Researcher: The binder covers a loop-rich surface of a putative WD40 repeat-containing protein from Planktothrix, where aromatic rings lie between acidic patches.

The target sequence is: MGVGTRRLNCGMYTAKGKIATLTGHSDFVRSVAFSPDGRTSASGSDDNTIKLWDVQKQQQIATLTGHSHFVRSEAFTPDGRTSASGSDDNTIKLWDVQKQQQIATLTGHSHFVRSVAFSPDGRTLASGSLDTTIKLWDVQSQGQIATLTGHSDVVYSVAFSPDGRTLASGSWDTTIKLWKRQ

The starting minibinder, 63 residues long, is: DEERKVYDHFRTQSEEDSRNYRKAAKGAGGEEKQRLLAQLLQSLSALSQQYLEDLAEARRAAQ

The two are predicted to dock like this:
């Protein structure tokens, strides 16, 4: 073990560790996510698109079009086959990663969708919105399961616990709420 | 170029409206905060709709 005061090799990210710059979006990139195997990345942008990237080859695989406004959030299912995007067009879209095609549009939020997350088993999607709600969606049926109300301001972030039993939501109401699966 | 101007206008206005809401909502009571939030959402919806219309117009003009 080194002398304890040097931290360059202990997982610090520095400019010397940069391996690539991926260009192609024509506007701000607001969100990035990796597929679970780390081989694919998705980026969501104010150019209304998602781009998929081959991480090893450091090149664009696809542009996913269909949203009519800024794409703010991305997530992959645990098997990496499906991705979700949340948008300022008030919708969520589901995408087949391999075919690079839209599977579904999930409608129901009455304002911008700023955060999406899949449960660890990949069966449930959670979405947080400027409409102050969280919605839960069945991934297979593509139907809304529930609307979680209680936040008094914009819901900007949602995340599942690793066991999938708890959902956390963060809001401009300055609170975090924890929601139990029943 | 025209698409960039349309985008920049929308982004600037939406960020300003969000900032103004956060300033006004700080310290506001629950009912007043709800009114301010409704005003913000109404404004962002209108800006979003105008952006889509302006974007479509900019794309037609570029053809």
């Amino acid at each position: 073990m080194g002398v304890g005061t040097r931290r360059l090799n202990c997982g610090m990210y520095t400019a010397k560790g940069k391996i690539a710059t991926l260009t192609g979006h024509s506007d701000f990139v607001r969100s990035v996510a990796f597929s679970p195997d780390g081989r694919t990345s998705a980026s969501g942008s104010d150019d209304n698109t998602i781009k998929l990237w081959d991480v090893q080859k450091q090149q664009q695989i696809a542009t996913l079009t269909g949203h009519s406004h800024f794409v703010r959030s991305e997530a992959f299912t645990p098997d990496g086959r499906t991705s979700a995007s949340g948008s300022d067009d008030n919708t969520i879209k589901l995408w087949d990663v391999q075919k690079q095609q839209q599977i579904a549009t999930l409608t129901g939020h009455s304002h911008f969708v700023r955060s999406v997350a899949f449960s660890p088993d990949g069966r449930t999607l959670a979405s947080g919105s400027l409409d102050t709600t969280i919605k839960l969606w069945d991934v297979q049926s593509q139907g809304q399961i529930a609307t979680l109300t209680g936040h008094s301001d914009v819901v900007y972030s949602v995340a599942f616990s690793p066991d999938g039993r708890t959902l956390a939501s963060g809001s401009w109401d300055t609170t975090i709420k924890l929601w139990k699966r029943q | 170029d025209e698409e960039r101007k349309v985008y920049d206008h929308f982004r600037t206005q939406s960020e300003e409206d969000s900032r103004n809401y956060r300033k006004a909502a700080k310290g506001a009571g629950g009912e007043e905060k709800q009114r301010l939030l409704a005003q913000l959402l109404q404004s962002l919806s209108a800006l979003s709709q105008q952006y889509l219309e302006d974007l479509a117009e900019a794309r037609r003009a570029a053809q």

Modeller: Two binder helices meet that surface. Every structure and effect on binding here comes from a computed prediction, with nothing measured.

Researcher: The first step makes the binder replacements E2Q/Y7G/S18T. What happens?

Modeller: Tyr7 hydrogen-bonds to the target's Asp27 and Asp46 and rests against Phe70, while the binder's Glu2 and Ser18 have no steady partners. The calculation disfavors the change and finds no reliable pose. Losing the tyrosine may contribute, but its effect isn't isolated. The start remains the incumbent, the design each step builds on.

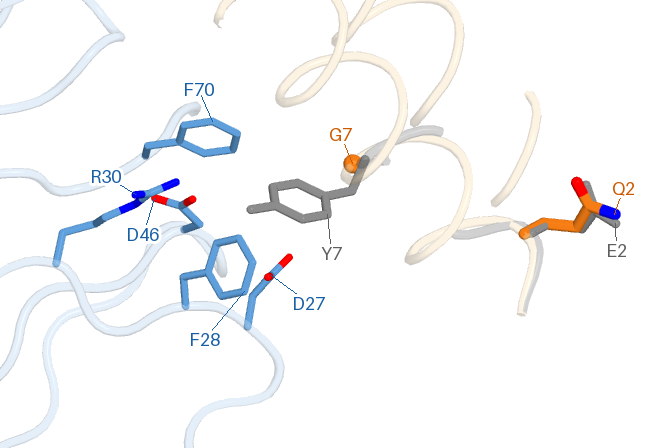
Y7G and E2Q overlaid on the earlier pose, with old side chains gray, new ones orange, and target residues, including Asp27, Asp46 and Phe70, blue. Only one of the repeated predictions is pictured each time, with dashes for its possible hydrogen bonds; only those that persist from model to model count as bonds in the text.

Researcher: What about Y7R/L41M/L55P?

Modeller: Besides Tyr7, this replaces Leu41, which touches the target's His111 and Leu130, and Leu55, which has no stable contact. The combination is favored and becomes the incumbent. Arg7 forms a salt bridge with target Asp27 and keeps Phe70, Met41 loses Leu130, and Pro55 stays unengaged. The binder's Arg11 also gains a salt bridge to Asp46, and its Phe10 reaches Phe112. Better charge pairing with the acidic patch is a plausible reason.

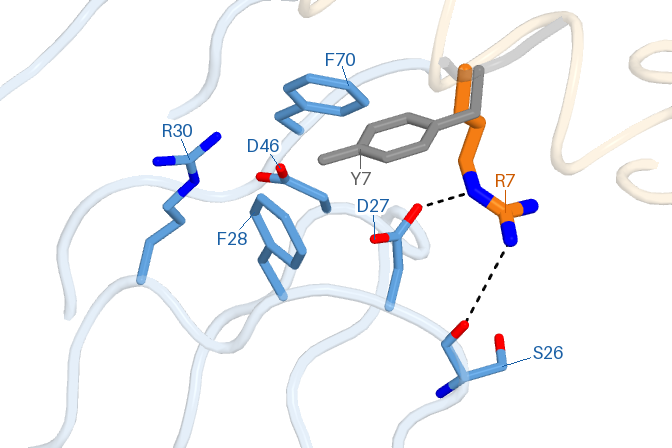
Y7R beside target Asp27, Asp46 and Phe70.

Researcher: And M41L alone?

Modeller: Met41 lies against target His111, with a backbone hydrogen bond too. The calculation favors leucine, which is carried forward. It keeps those contacts and recovers target Leu130, suggesting that its branched shape fits better. The binder's tail also picks up the target's Ser68 and Thr65.

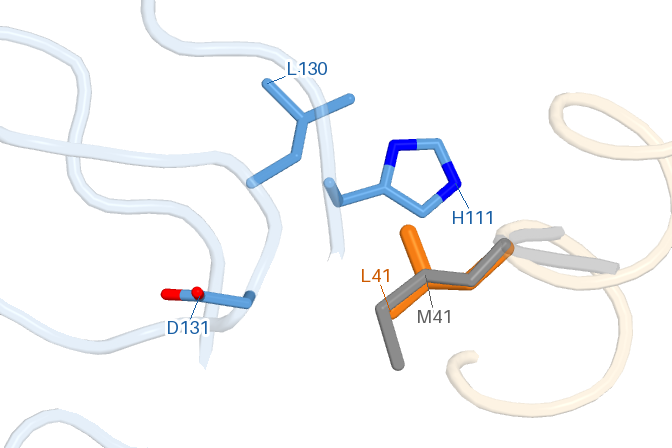
M41L beside target His111 and Leu130.

Researcher: How does E16R/S18T/P55L fare?

Modeller: Ser18 only grazes target Trp172, and the other two lack steady contacts. This set is favored, making it the new incumbent. Thr18 settles against Trp172, Leu55 brushes target Asn48, Arg16 finds no partner, and the tail contacts disappear. Threonine's extra methyl may suit the indole ring, and removing proline may steady the second helix, but the credit can't be divided.

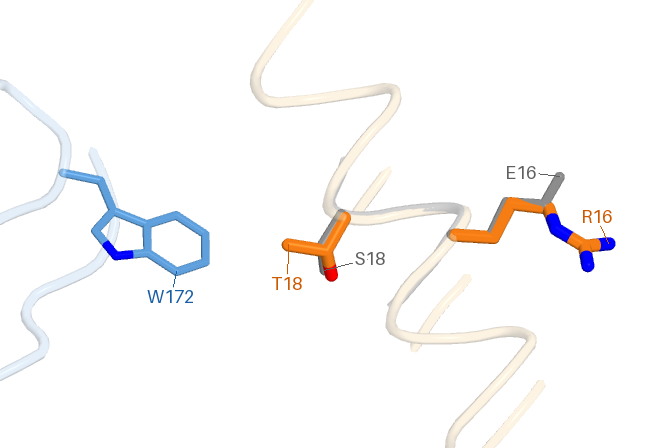
S18T and E16R, shown with target Trp172.

Researcher: What does R11Y/L41T/S48L do?

Modeller: Arg11 pairs with the target's Asp27 and Asp46 and touches Phe28. Leu41 meets His111 and Leu130, and Ser48 hydrogen-bonds to target His69. The calculation strongly disfavors this step and cannot place the binder with confidence. Disturbing three contact sites together is probably too much.

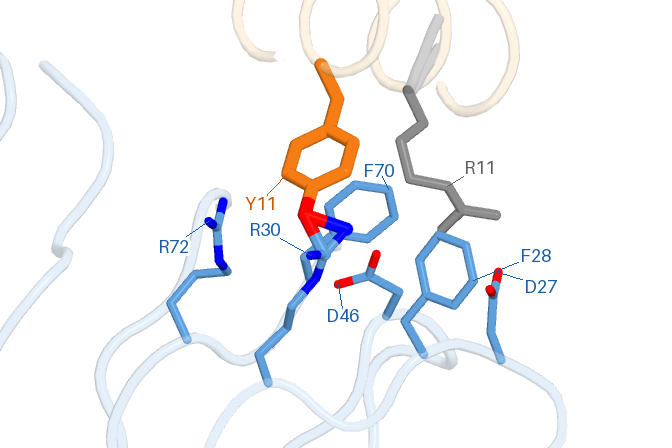
R11Y near target Asp27, Phe28 and Asp46.

Researcher: And R7G/Y21H/K23A?

Modeller: Arg7 engages the target's Asp27, Phe70 and Ser26 backbone. Tyr21 hydrogen-bonds to target Asp153, while Lys23 has no regular partner. The variant is heavily disfavored, with no dependable pose. Weakening the hold on both acidic patches at once could explain it.

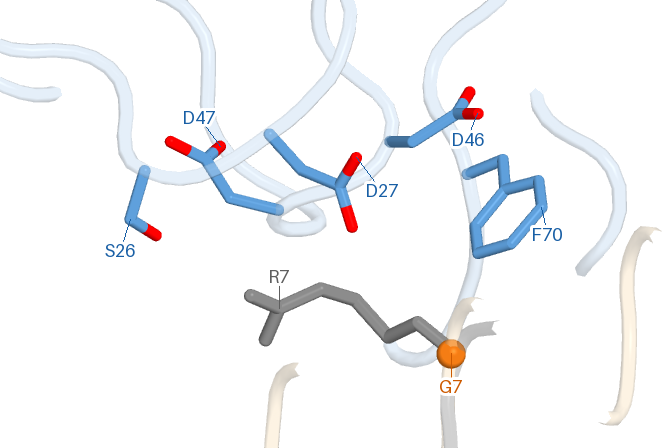
R7G overlaid on the earlier pose, near target Ser26, Asp27 and Phe70.

Researcher: What about R7G/T18S/L52Y?

Modeller: Arg7 starts with those same contacts, Thr18 sits on target Trp172, and Leu52 on target Ser68. The calculation is about indifferent, so the incumbent stays. Gly7 and Ser18 keep only faint contacts, but Tyr52 spans Ser68 and His69. The binder's Arg4 now pairs with Asp27, and its Tyr21 reaches Trp172. These gains may offset the losses, so Arg7 appears dispensable in some settings.

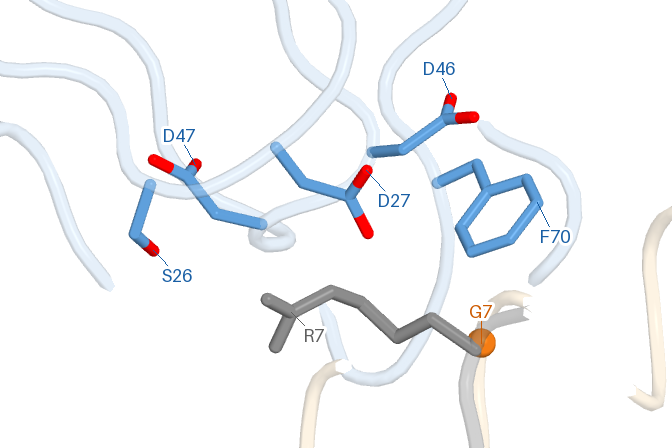
R7G beside target Ser26, Asp27 and Phe70.

Researcher: Suppose the step is L37Y/S48L/L55Q?

Modeller: Leu37 leans on target Asp153, Ser48 bonds to His69, and Leu55 skims Asn48. This is disfavored by a wide margin, and no trustworthy pose emerges. Added bulk at 37 or 48, or the loss of serine's hydroxyl, might be responsible.

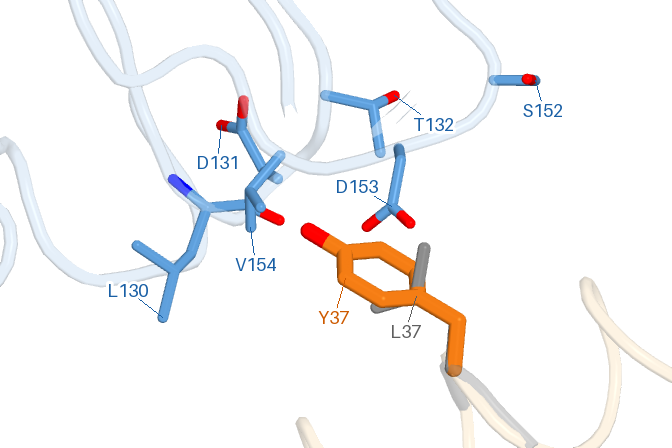
L37Y overlaid on the earlier pose, near target Leu130, Ser152 and Asp153.

Researcher: And L37N by itself?

Modeller: It replaces the leucine resting against target Asp153, and the calculation disfavors it. Asn37 makes a hydrogen bond to that aspartate, but the binder's Arg22 loses contact with Trp172. A polar bond that competes with water may not repay the lost packing.

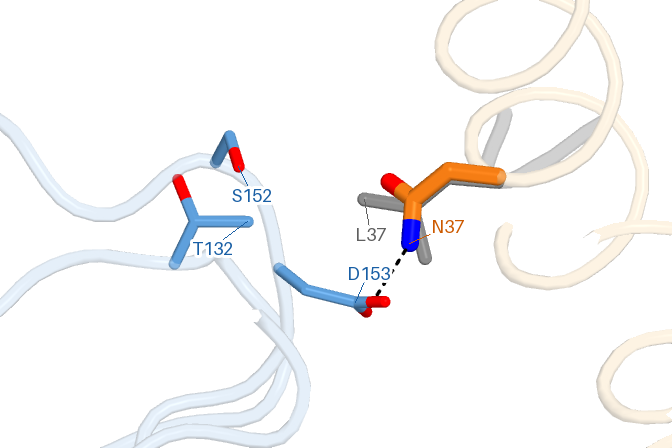
L37N beside target Thr132, Ser152 and Asp153.

Researcher: What comes of R7E/L44M/L52M?

Modeller: Arg7 pairs with target Asp27, Leu44 nestles against the target's His111 and Phe112, and Leu52 meets Ser68. The set is strongly disfavored. Glu7 still touches Phe70 but puts negative charge beside Asp27. Met44 keeps leucine's partners, and Met52 only brushes Ser68 and His69. Charge repulsion is the likeliest cause, though the methionines may contribute.

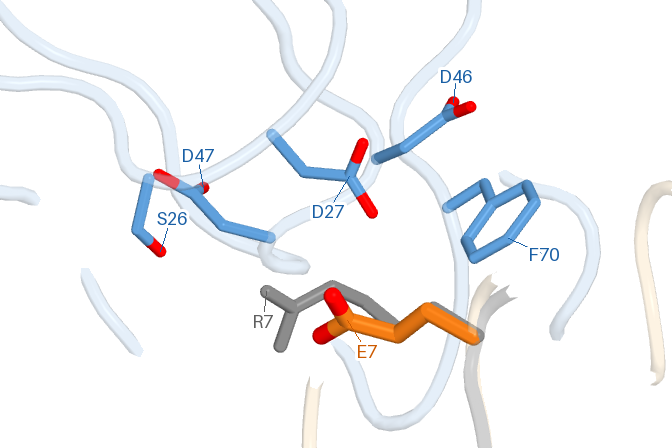
R7E near target Asp27, Asp46 and Phe70.

Researcher: How about F10L?

Modeller: Phe10 sits among the target's His69, Phe70 and Phe112. Leucine is disfavored by the calculation. It keeps the first two partners but loses Phe112, so the larger ring seems better able to span this aromatic cluster.

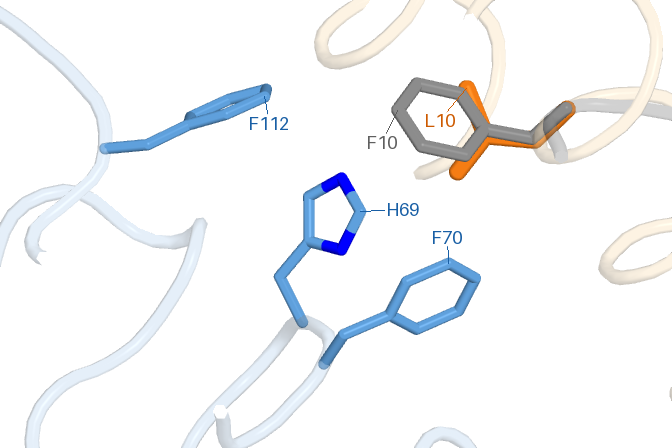
F10L among target His69, Phe70 and Phe112.

Researcher: And F10Y/R11V/S48A?

Modeller: Phe10 occupies that cluster, Arg11 bridges the target's Asp27 and Asp46, and Ser48 bonds to His69. The calculation sharply disfavors the trio, leaving the pose uncertain. Valine cannot form salt bridges and alanine lacks a hydroxyl, which may explain it. Tyrosine's own effect is unknown.

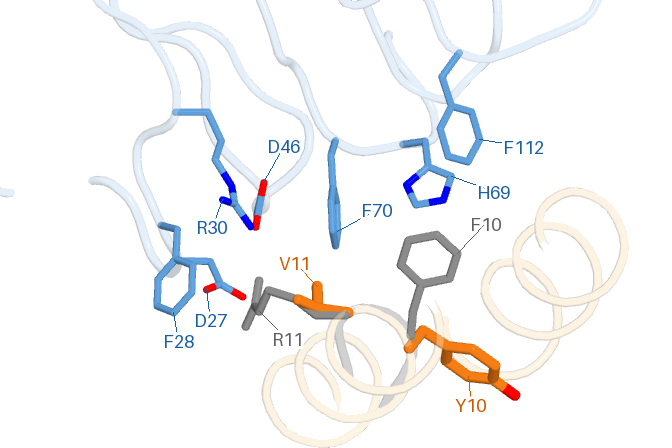
R11V and F10Y overlaid on the earlier pose, near target Asp27, Asp46, Phe70 and Phe112.

Researcher: What does L55Q do alone?

Modeller: Leu55 makes only glancing contact with target Asn48. Glutamine is neither clearly favored nor disfavored, and the incumbent is kept. Gln55 has no steady partner, so the position looks peripheral. That points toward the other two replacements in L37Y/S48L/L55Q as the source of its decline.

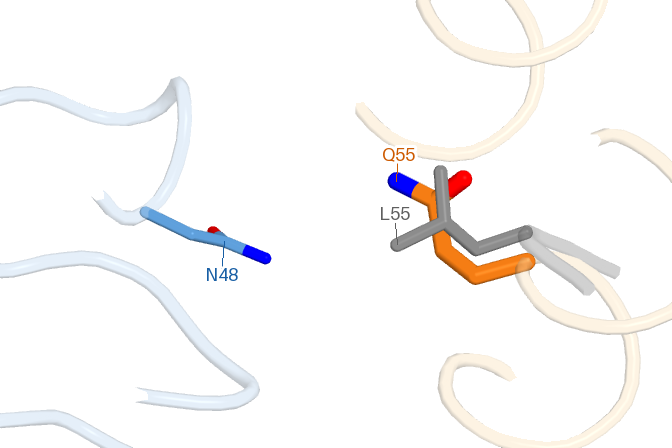
L55Q near target Asn48.

Researcher: And Y51W?

Modeller: Tyr51 hydrogen-bonds to the target's Asn48 and lies against His69 and Phe70. The calculation disfavors tryptophan. Trp51 keeps both rings and adds target Ser68, and the binder's Arg4 gains a salt bridge to Asp27, but the Asn48 bond is gone. Tyrosine's hydroxyl may be worth more than the added surface.

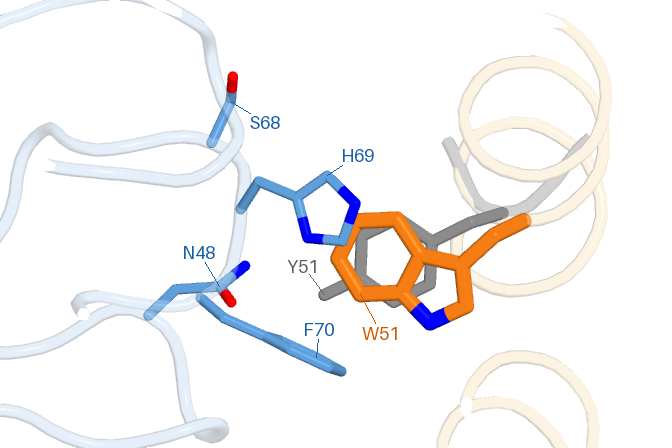
Y51W beside target Asn48, Ser68, His69 and Phe70.

Researcher: What happens with R7Y/T18S/A25V?

Modeller: Arg7 holds the target's Ser26, Asp27 and Phe70, Thr18 touches Trp172, and Ala25 is outside the contact set. The result is strongly disfavored, without a credible pose. The starting design accommodates both Tyr7 and Ser18, so the contacts don't fully explain this.

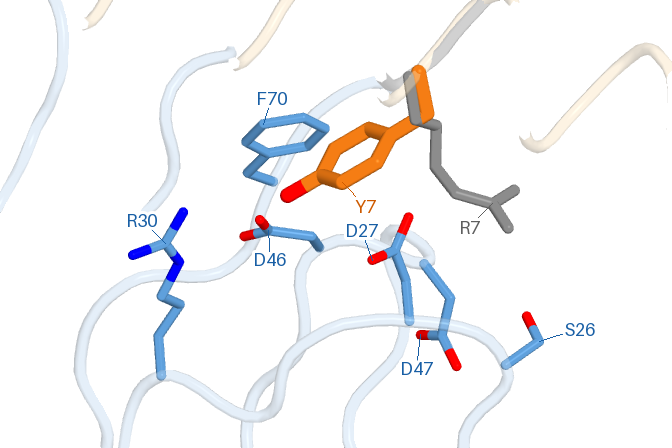
R7Y overlaid on the earlier pose, near target Asp27, Asp46 and Phe70.

Researcher: Which design comes out best overall?

Modeller: The incumbent from the fourth step, which the calculation favors far above the start. Its net replacements are Y7R/E16R/S18T, giving: DEERKVRDHFRTQSERDTRNYRKAAKGAGGEEKQRLLAQLLQSLSALSQQYLEDLAEARRAAQ

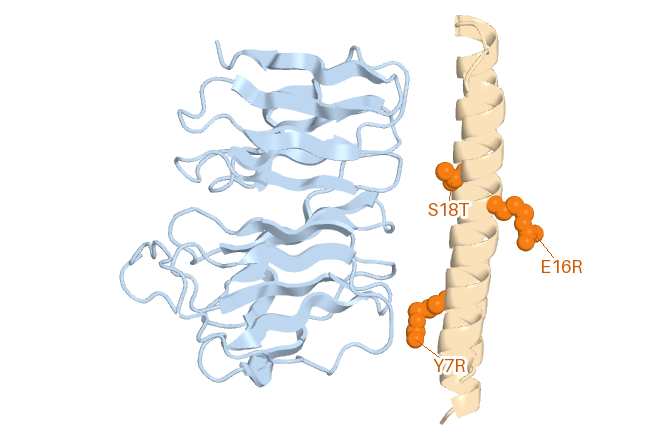
The whole final complex, with the target pale blue, the binder pale orange, and side chains that differ from the start as orange spheres.

Researcher: So what does this target want from a binder?

Modeller: The predictions favor positive charge facing its Asp27 and Asp46, supplied here by the binder's Arg7 and Arg11. Single replacements give the clearest preferences: phenylalanine over leucine at 10 for the aromatic cluster, leucine over asparagine at 37, leucine over methionine at 41, and tyrosine over tryptophan at 51.

The favored design also meets target Trp172 with Thr18 and Arg22, target Asp153 with Tyr21 and Lys33, and target His111 with Leu44 and Ser45. A small hydrogen-bonding residue at 48 looks worth keeping against target His69: every variant lacking Ser48 loses its pose, though each carries other replacements too.

The predictions argue against an acidic residue at 7, against stripping several polar contacts together, and against assuming that an extra hydrogen bond or a bigger ring will make up for the contact it displaces.